Engineer: The target is a polyketide cyclase from Actinomycetes: MPCPAPPDAFYDLLVDPRRRPEWQSSLRRVDAVRPAGGGPVASSGTTWRDVTVVPGITPSMRLTVAERPTHWVEEGRFGAFRAWLRLDLLPHGAGSQAVPRFVVHGPLGLGRLLTLTAVPAIRADLHRAAALAAGA

The starting binder is a nanobody: QVQLQESGGGLVQPGGSLRLSCAASGFTFSTKKMRWYRQAPGEEREFVAFINRNGDFTNYADSVKGRFTISRDNGKNTLYLQMNSLKPEDTAVYFCVAGLSVSTDSWGQGTQVTVSS

Structure prediction before any mutation:
């Protein structure tokens, strides 16, 4: 997914959970952002809670890897479901290219269904995030 | 000194309309991305709407799409939010937010919008 902003600018927008509702259509807001040890929000160990557009679905989230500006990994939990997202950022001309990988694990094959249905949503959200990052 | 001053809030009945304004000073308004956020009692701040610097790209929270319109007038250094078909769940303090850099935002003091019969 190409973006005209360079990798560090796009990374800084995408990794910040407080900015996530501005481009991720499934979120109303995020709550309880807590950096590990009082450090920066964009650091490994930061936790938060997603408040989604679906009432009652509020996954607990954690940033597990934060390697600015090349990639990060985050994990989410809600009941028996666990989600894993890795995003890699590659230079692309004067801009960047985002490469997402996303998996949901859940009972009774529901994790696989959610994984497959998320692909077009992730692409649409990243396209929107690229527009937000452009011209900053 | 960066300043953001919201106005236009008030009490309105369900189904009514309000237009919020945000007067900006102390920075080059026309080069900055702008947002509206809101905060209901007992909740954390919630994204409402985004507009880029020339106004040709906007984005909205799902809960307000089709009812709210963000706009800007770079000649007047003013950000707007037109709120139509208001519902009680829209009751909140509304904040004007200027994106000064990727990691730095400036927030207004907020204006109260109350939707009740």
């Amino acid at each position: 997914m190409p973006c005209p902003a360079p990798p560090d600018a796009f990374y800084d927008l995408l990794v910040d959970p407080r900015r996530r509702p501005e481009w991720q259509s499934s979120l109303r807001r995020v709550d309880a952002v807590r950096p590990a040890g009082g450090g920066p929000v964009a650091s490994s160990g930061t936790t938060w809670r997603d408040v989604t557009v679906v009432p009652g679905i509020t996954p607990s989230m954690r940033l597990t890897v934060a390697e600015r500006p090349t990639h990060w990994v985050e994990e989410g939990r809600f009941g028996a479901f666990r989600a894993w997202l890795r995003l890699d950022l590659l230079p692309h001309g004067a801009g960047s290219q985002a490469v997402p990988r996303f998996v949901v694990h859940g009972p009774l094959g529901l994790g696989r269904l959610l994984t497959l249905t998320a692909v077009p949503a992730i692409r649409a959200d990243l396209h929107r995030a690229a527009a937000l990052a452009a011209g900053a | 000194q960066v300043q953001l001053q919201e106005s236009g809030g008030g009490l309105v009945q369900p189904g009514g309309s309000l237009r919020l304004s945000c007067a900006a000073s102390g920075f080059t308004f026309s080069t900055k991305k702008m947002r509206w956020y809101r905060q209901a009692p007992g909740e954390e701040r919630e994204f409402v709407a985004f507009i880029n610097r020339n106004g040709d790209f906007t984005n909205y929270a799902d809960s307000v799409k089709g009812r709210f319109t963000i706009s800007r007038d770079n000649g007047k250094n003013t950000l707007y939010l037109q709120m139509n078909s208001l519902k009680p769940e829209d009751t909140a303090v509304y904040f004007c937010v200027a994106g000064l850099s990727v990691s730095t935002d400036s927030w207004g003091q907020g204006t109260q919008v109350t939707v009740s019969s």

Where is the site?

Analyst: On the target, it spans helical Asp12, Arg18, Arg19 and Glu22, a strand from Arg28 to Asp31, and the chain's end from Arg128 to Ala136. Numbering is sequential along each chain, with no antibody scheme. All structures and binding outcomes here are computed rather than measured.

Engineer: The starting design has no reliable pose, so its contacts are unknown. Would serine in place of Arg53, in CDR2, bind better or worse?

Analyst: Worse, by prediction, so the start remains the incumbent. The variant has no settled pose either, and no contacts explain the difference.

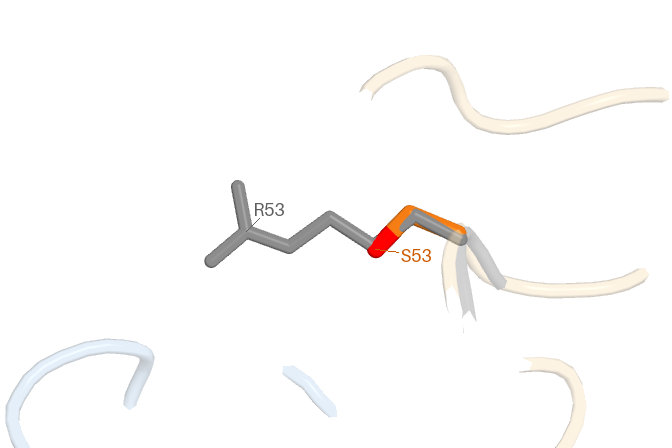
Serine in place of Arg53, with the old binder overlaid on the new pose, the old side chain gray, the new orange, and no target residue (otherwise blue) near enough to draw. The close-ups each come from a single predicted structure, whose polar contacts are dashed; the text goes by what most predictions agree on, which may be fewer bonds.

Engineer: Give a verdict on tyrosine in place of Phe50, also in CDR2: tighter, looser or the same?

Analyst: Looser, as modelled. The mutation adds a hydroxyl to the ring, but without a dependable pose the cause stays unclear.

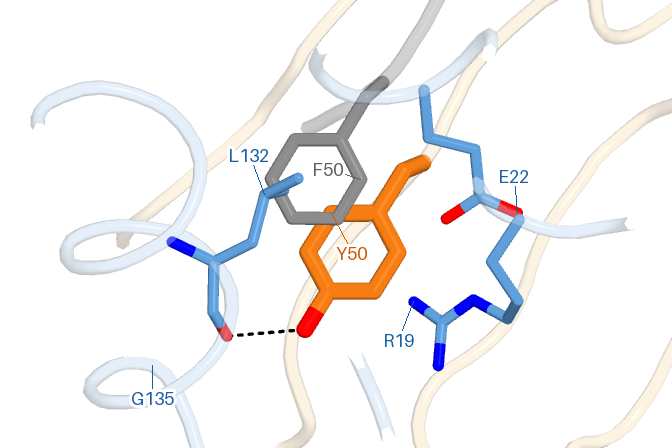
Tyrosine in place of Phe50, with target Arg19, Glu22, Leu132 and Gly135.

Engineer: Quick check on glutamine in place of Gly99, in CDR3: gain, loss or wash?

Analyst: A large predicted gain, and this design becomes the incumbent. A definite pose emerges, although Gln99 only grazes target Arg19. So little contact hardly explains the gain; perhaps replacing flexible glycine steadies the loop.

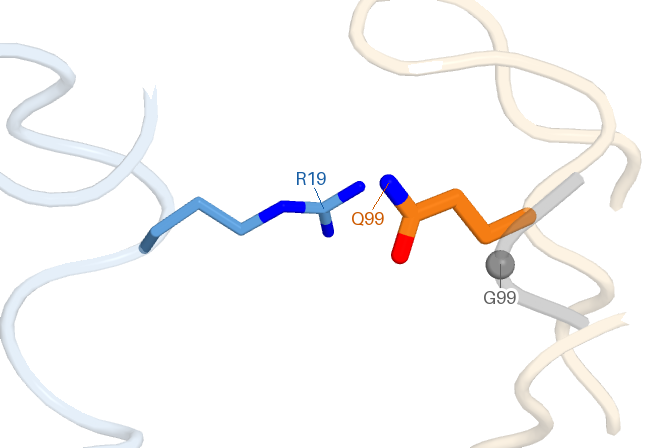
Glutamine in place of Gly99, with target Arg19.

Engineer: In CDR1, Lys33 hydrogen-bonds to the target's Leu132 backbone and rests against Ala136. In CDR3, Asp105 forms a salt bridge with target Arg19. Could tryptophan in place of Lys33, with tyrosine in place of Asp105, cost some grip?

Analyst: Yes, the predicted grip loosens greatly, and the pose becomes uncertain. Tyrosine cannot keep the salt bridge, and tryptophan lacks lysine's flexible amine. Either could be responsible.

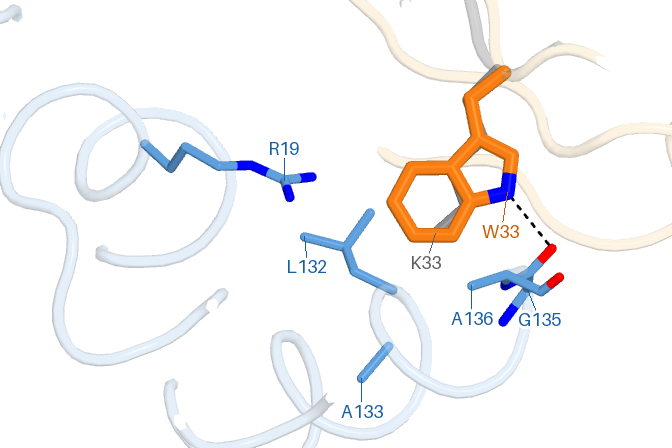
Tryptophan in place of Lys33, with target Arg19, Leu132 and Ala136.

Engineer: Phe57 in CDR2 lies against target Ala131 and Leu132. With leucine in place of Phe57, how does the binder compare with the incumbent?

Analyst: It is expected to bind worse. Leu57 still meets Leu132 but loses Ala131, suggesting that the broader ring covers this hydrophobic patch better.

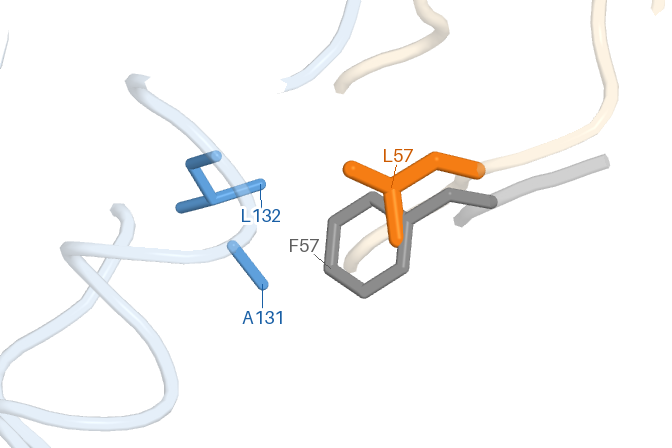
Leucine in place of Phe57, with target Ala131 and Leu132.

Engineer: Arg35 in CDR1 presses against target Glu22 and forms a salt bridge with it, though the target's positive Arg19 is close. Tell me whether histidine in place of Arg35 gains or loses affinity.

Analyst: It loses much of its predicted affinity and has no clear placement. Shorter and mostly neutral, histidine probably cannot sustain the salt bridge, which seems to outweigh any relief from repulsion.

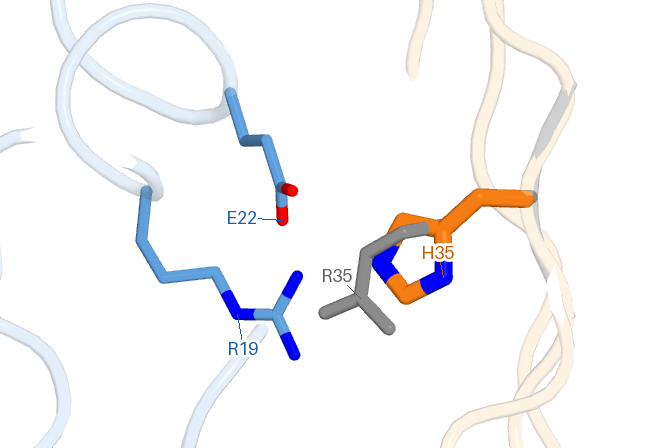
Histidine in place of Arg35, overlaid on the incumbent's pose, with target Arg19 and Glu22.

Engineer: Gln99 just brushes target Arg19. Would tryptophan in place of Gln99 bind better or worse?

Analyst: Far worse in the prediction, with no trustworthy pose. A bulky ring may disturb a loop arrangement that polar glutamine supports.

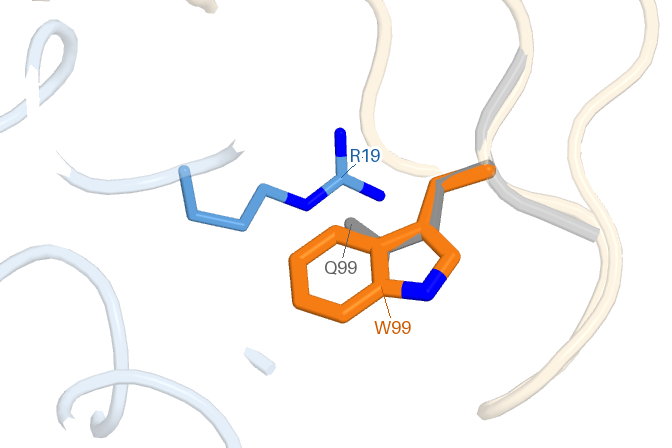
Tryptophan in place of Gln99, overlaid on the incumbent's pose, with target Arg19.

Engineer: Arg53 leans on Ala136, the target's terminal residue. Your verdict on tyrosine in place of Arg53: tighter, looser or the same?

Analyst: Much looser, as computed, and no contacts can be assigned. A rigid ring may fit poorly against the end of the target chain.

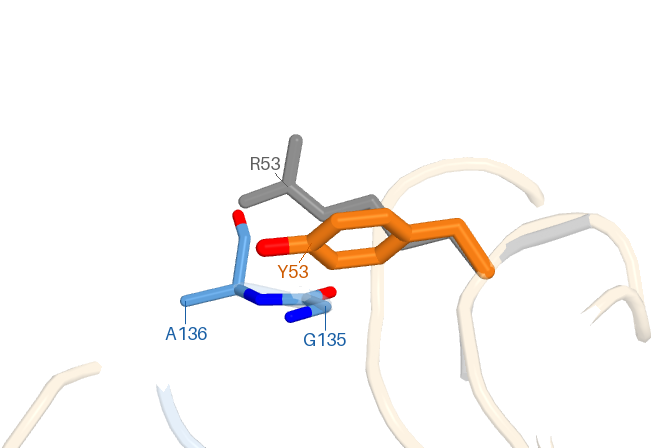
Tyrosine in place of Arg53, overlaid on the incumbent's pose, with target Gly135 and Ala136.

Engineer: While Arg53 touches target Ala136, Asn59 in CDR2 hydrogen-bonds to the target's Glu22 backbone and contacts its Arg128 and Leu132. Lysine in place of Arg53, with alanine in place of Asn59: gain, loss or wash?

Analyst: A large predicted loss, leaving the pose unresolved. Alanine cannot make asparagine's side-chain hydrogen bond, a plausible cause, but the lysine may also contribute.

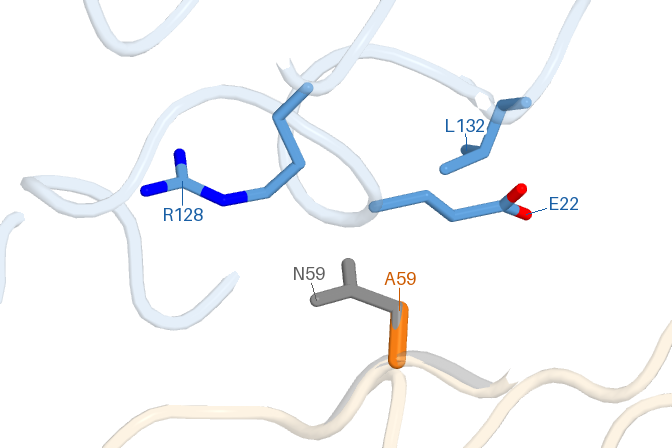
Alanine in place of Asn59, overlaid on the incumbent's pose, with target Glu22, Arg128 and Leu132.

Engineer: Back to Lys33, which engages the target's Leu132 backbone and Ala136. Could proline in place of Lys33 weaken the grip?

Analyst: Yes, the modelled grip weakens sharply, and no firm pose remains. Proline has no hydrogen-bond donor and restricts the backbone, and both may matter.

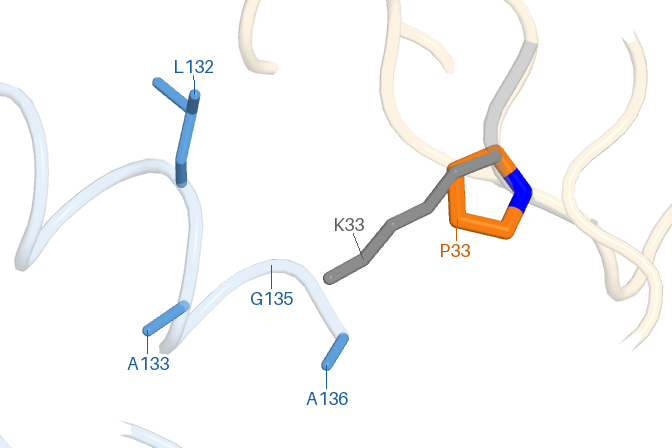
Proline in place of Lys33, overlaid on the incumbent's pose, with target Leu132, Ala133 and Ala136.

Engineer: Take that same lysine, and Val102 in CDR3, which touches target Asp12. With arginine in place of Lys33 and proline in place of Val102, how does binding compare?

Analyst: It is predicted to be far worse, without a reliable pose. Keeping the positive charge is not enough in this pair. Arginine's wider tip may fit badly, or proline may distort CDR3.

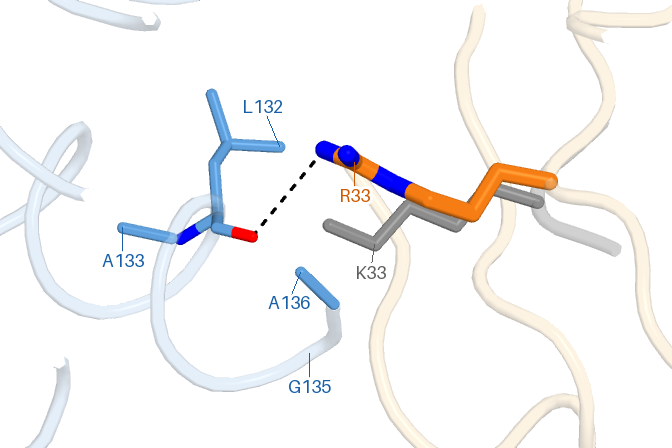
Arginine in place of Lys33, with target Leu132, Ala133 and Ala136.

Engineer: Phe57 covers target Ala131 and Leu132, and Ser103 in CDR3 skims target Arg18. Tell me whether arginine in place of Phe57, with glycine in place of Ser103, gains or loses affinity.

Analyst: It loses heavily in computed affinity, and its placement is uncertain. A charged residue probably suits the hydrophobic patch poorly, while glycine may slacken CDR3. Their effects cannot be separated.

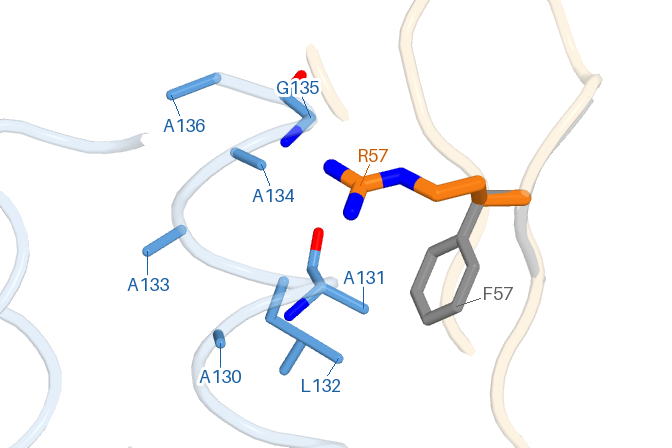
Arginine in place of Phe57, overlaid on the incumbent's pose, with target Ala130 through Ala136.

Engineer: In the incumbent carrying Gln99, Arg53 rests on target Ala136. Would serine in place of Arg53 bind better or worse here?

Analyst: Far better, by prediction, making this the incumbent. Ser53 also touches Ala136, so the contacts alone don't explain it. The same mutation hurts the starting design; perhaps a small side chain helps only once Gln99 has established a pose near the target's tail.

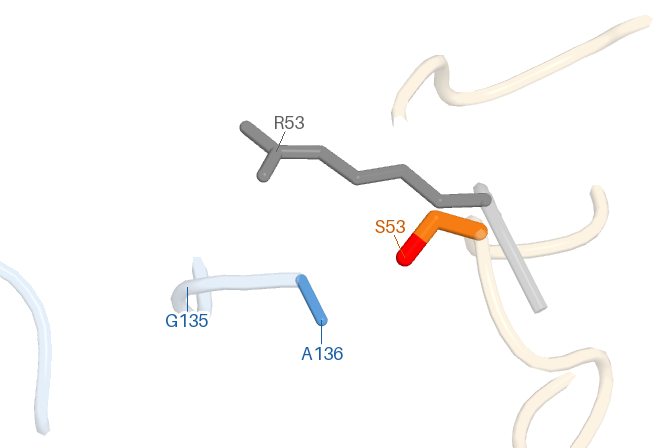
Serine in place of Arg53, with target Gly135 and Ala136.

Engineer: Gln99 still makes only glancing contact with target Arg19. Give a verdict on leucine in place of Gln99: tighter, looser or the same?

Analyst: Far looser, as modelled, with no settled pose. Glycine, tryptophan and leucine all trail glutamine, so its polar amide may matter as well as its size, though no target contact shows why.

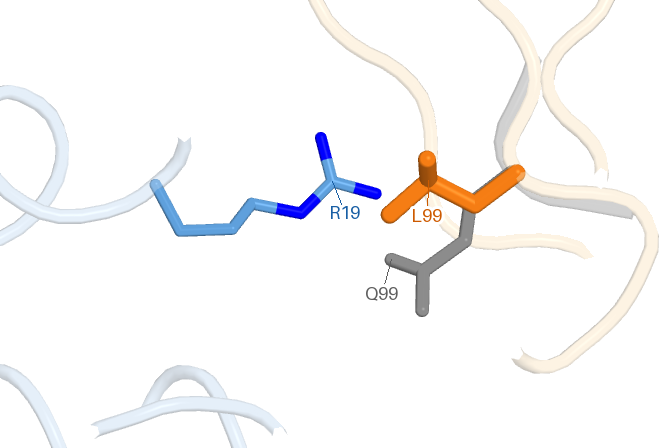
Leucine in place of Gln99, overlaid on the incumbent's pose, with target Arg19.

Engineer: Val102 sits against target Asp12, and Ser103 now has no consistent contact. Serine in place of Val102, with threonine in place of Ser103: gain, loss or wash?

Analyst: A predicted gain, and both mutations join the incumbent. Both residues touch Asp12, and Ser102 hydrogen-bonds to it. The binder's framework Tyr37 also gains a hydrogen bond to the target's Arg18 backbone. A hydroxyl plausibly suits aspartate better than valine's methyl groups do, but neither mutation can take sole credit.

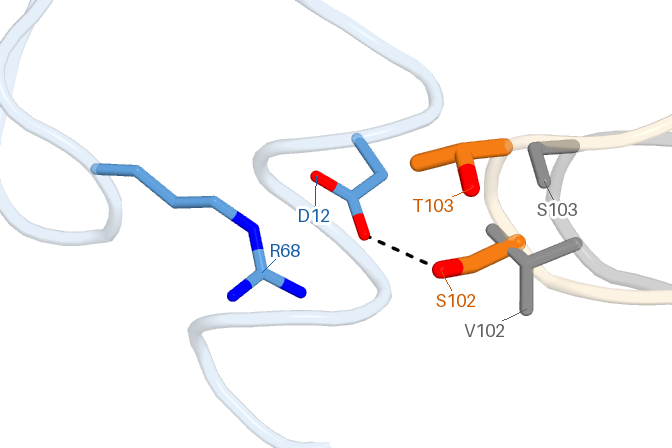
Serine in place of Val102 and threonine in place of Ser103, with target Asp12 and Arg68.

Engineer: Arg35 keeps its salt bridge to target Glu22 and lies against both it and the like-charged Arg19. Ser53 touches target Ala136 and now hydrogen-bonds to its backbone. Could lysine in place of Arg35, with tyrosine in place of Ser53, cost some grip?

Analyst: Yes, the expected grip loosens greatly, and the pose is no longer clear. Tyrosine at 53 also fares badly alone in an earlier design, so it may crowd the tail. Lysine might also reach Glu22 less well.

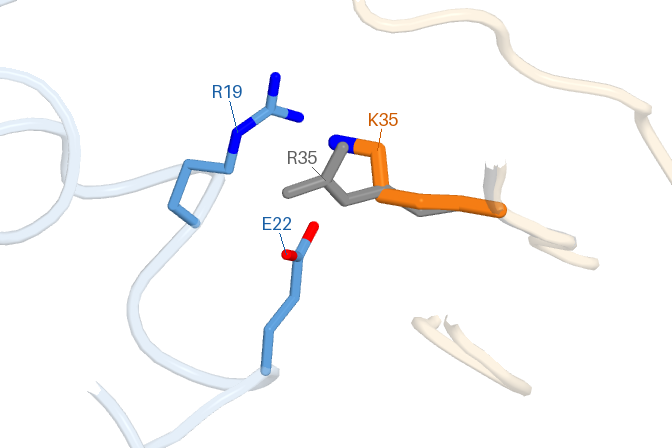
Lysine in place of Arg35, overlaid on the incumbent's pose, with target Arg19 and Glu22.

Engineer: Which design is best overall?

Analyst: The one carrying Ser53, Gln99, Ser102 and Thr103. It has a confidently modelled interface and is predicted to bind far better than the start: QVQLQESGGGLVQPGGSLRLSCAASGFTFSTKKMRWYRQAPGEEREFVAFINSNGDFTNYADSVKGRFTISRDNGKNTLYLQMNSLKPEDTAVYFCVAQLSSTTDSWGQGTQVTVSS

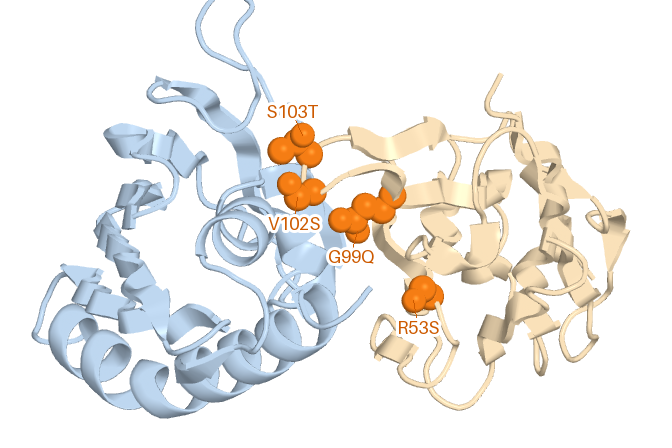
The final complex, with the target pale blue, the binder pale orange and the side chains that differ from the start as orange spheres.

Engineer: What does this target want from a binder?

Analyst: The predictions favor polar and charged partners for its helical residues: binder Arg35 for Glu22, Asp105 for Arg19, and Ser102 with Thr103 for Asp12. Around target Leu132 they favor the binder's aromatic Phe50 and Phe57, alongside Asn59. At the tail, binder Lys33 hydrogen-bonds to the backbone from Leu132 to Ala134, and small Ser53 to that of Ala136.

The framework contributes too, although no mutation tests it. Its Tyr37 and Phe47 meet target Glu22, its Glu43 forms salt bridges with target Arg28 and Arg29, and its Glu46 pairs with Arg28.

The predictions also favor glutamine at binder position 99, despite its faint contact. They disfavor glycine, leucine or tryptophan there, proline at 33, histidine at 35, tyrosine at 53 and leucine at 57. Serine at 53 is favored only with Gln99 present, so a mutation that hurts before a pose is established may help afterward.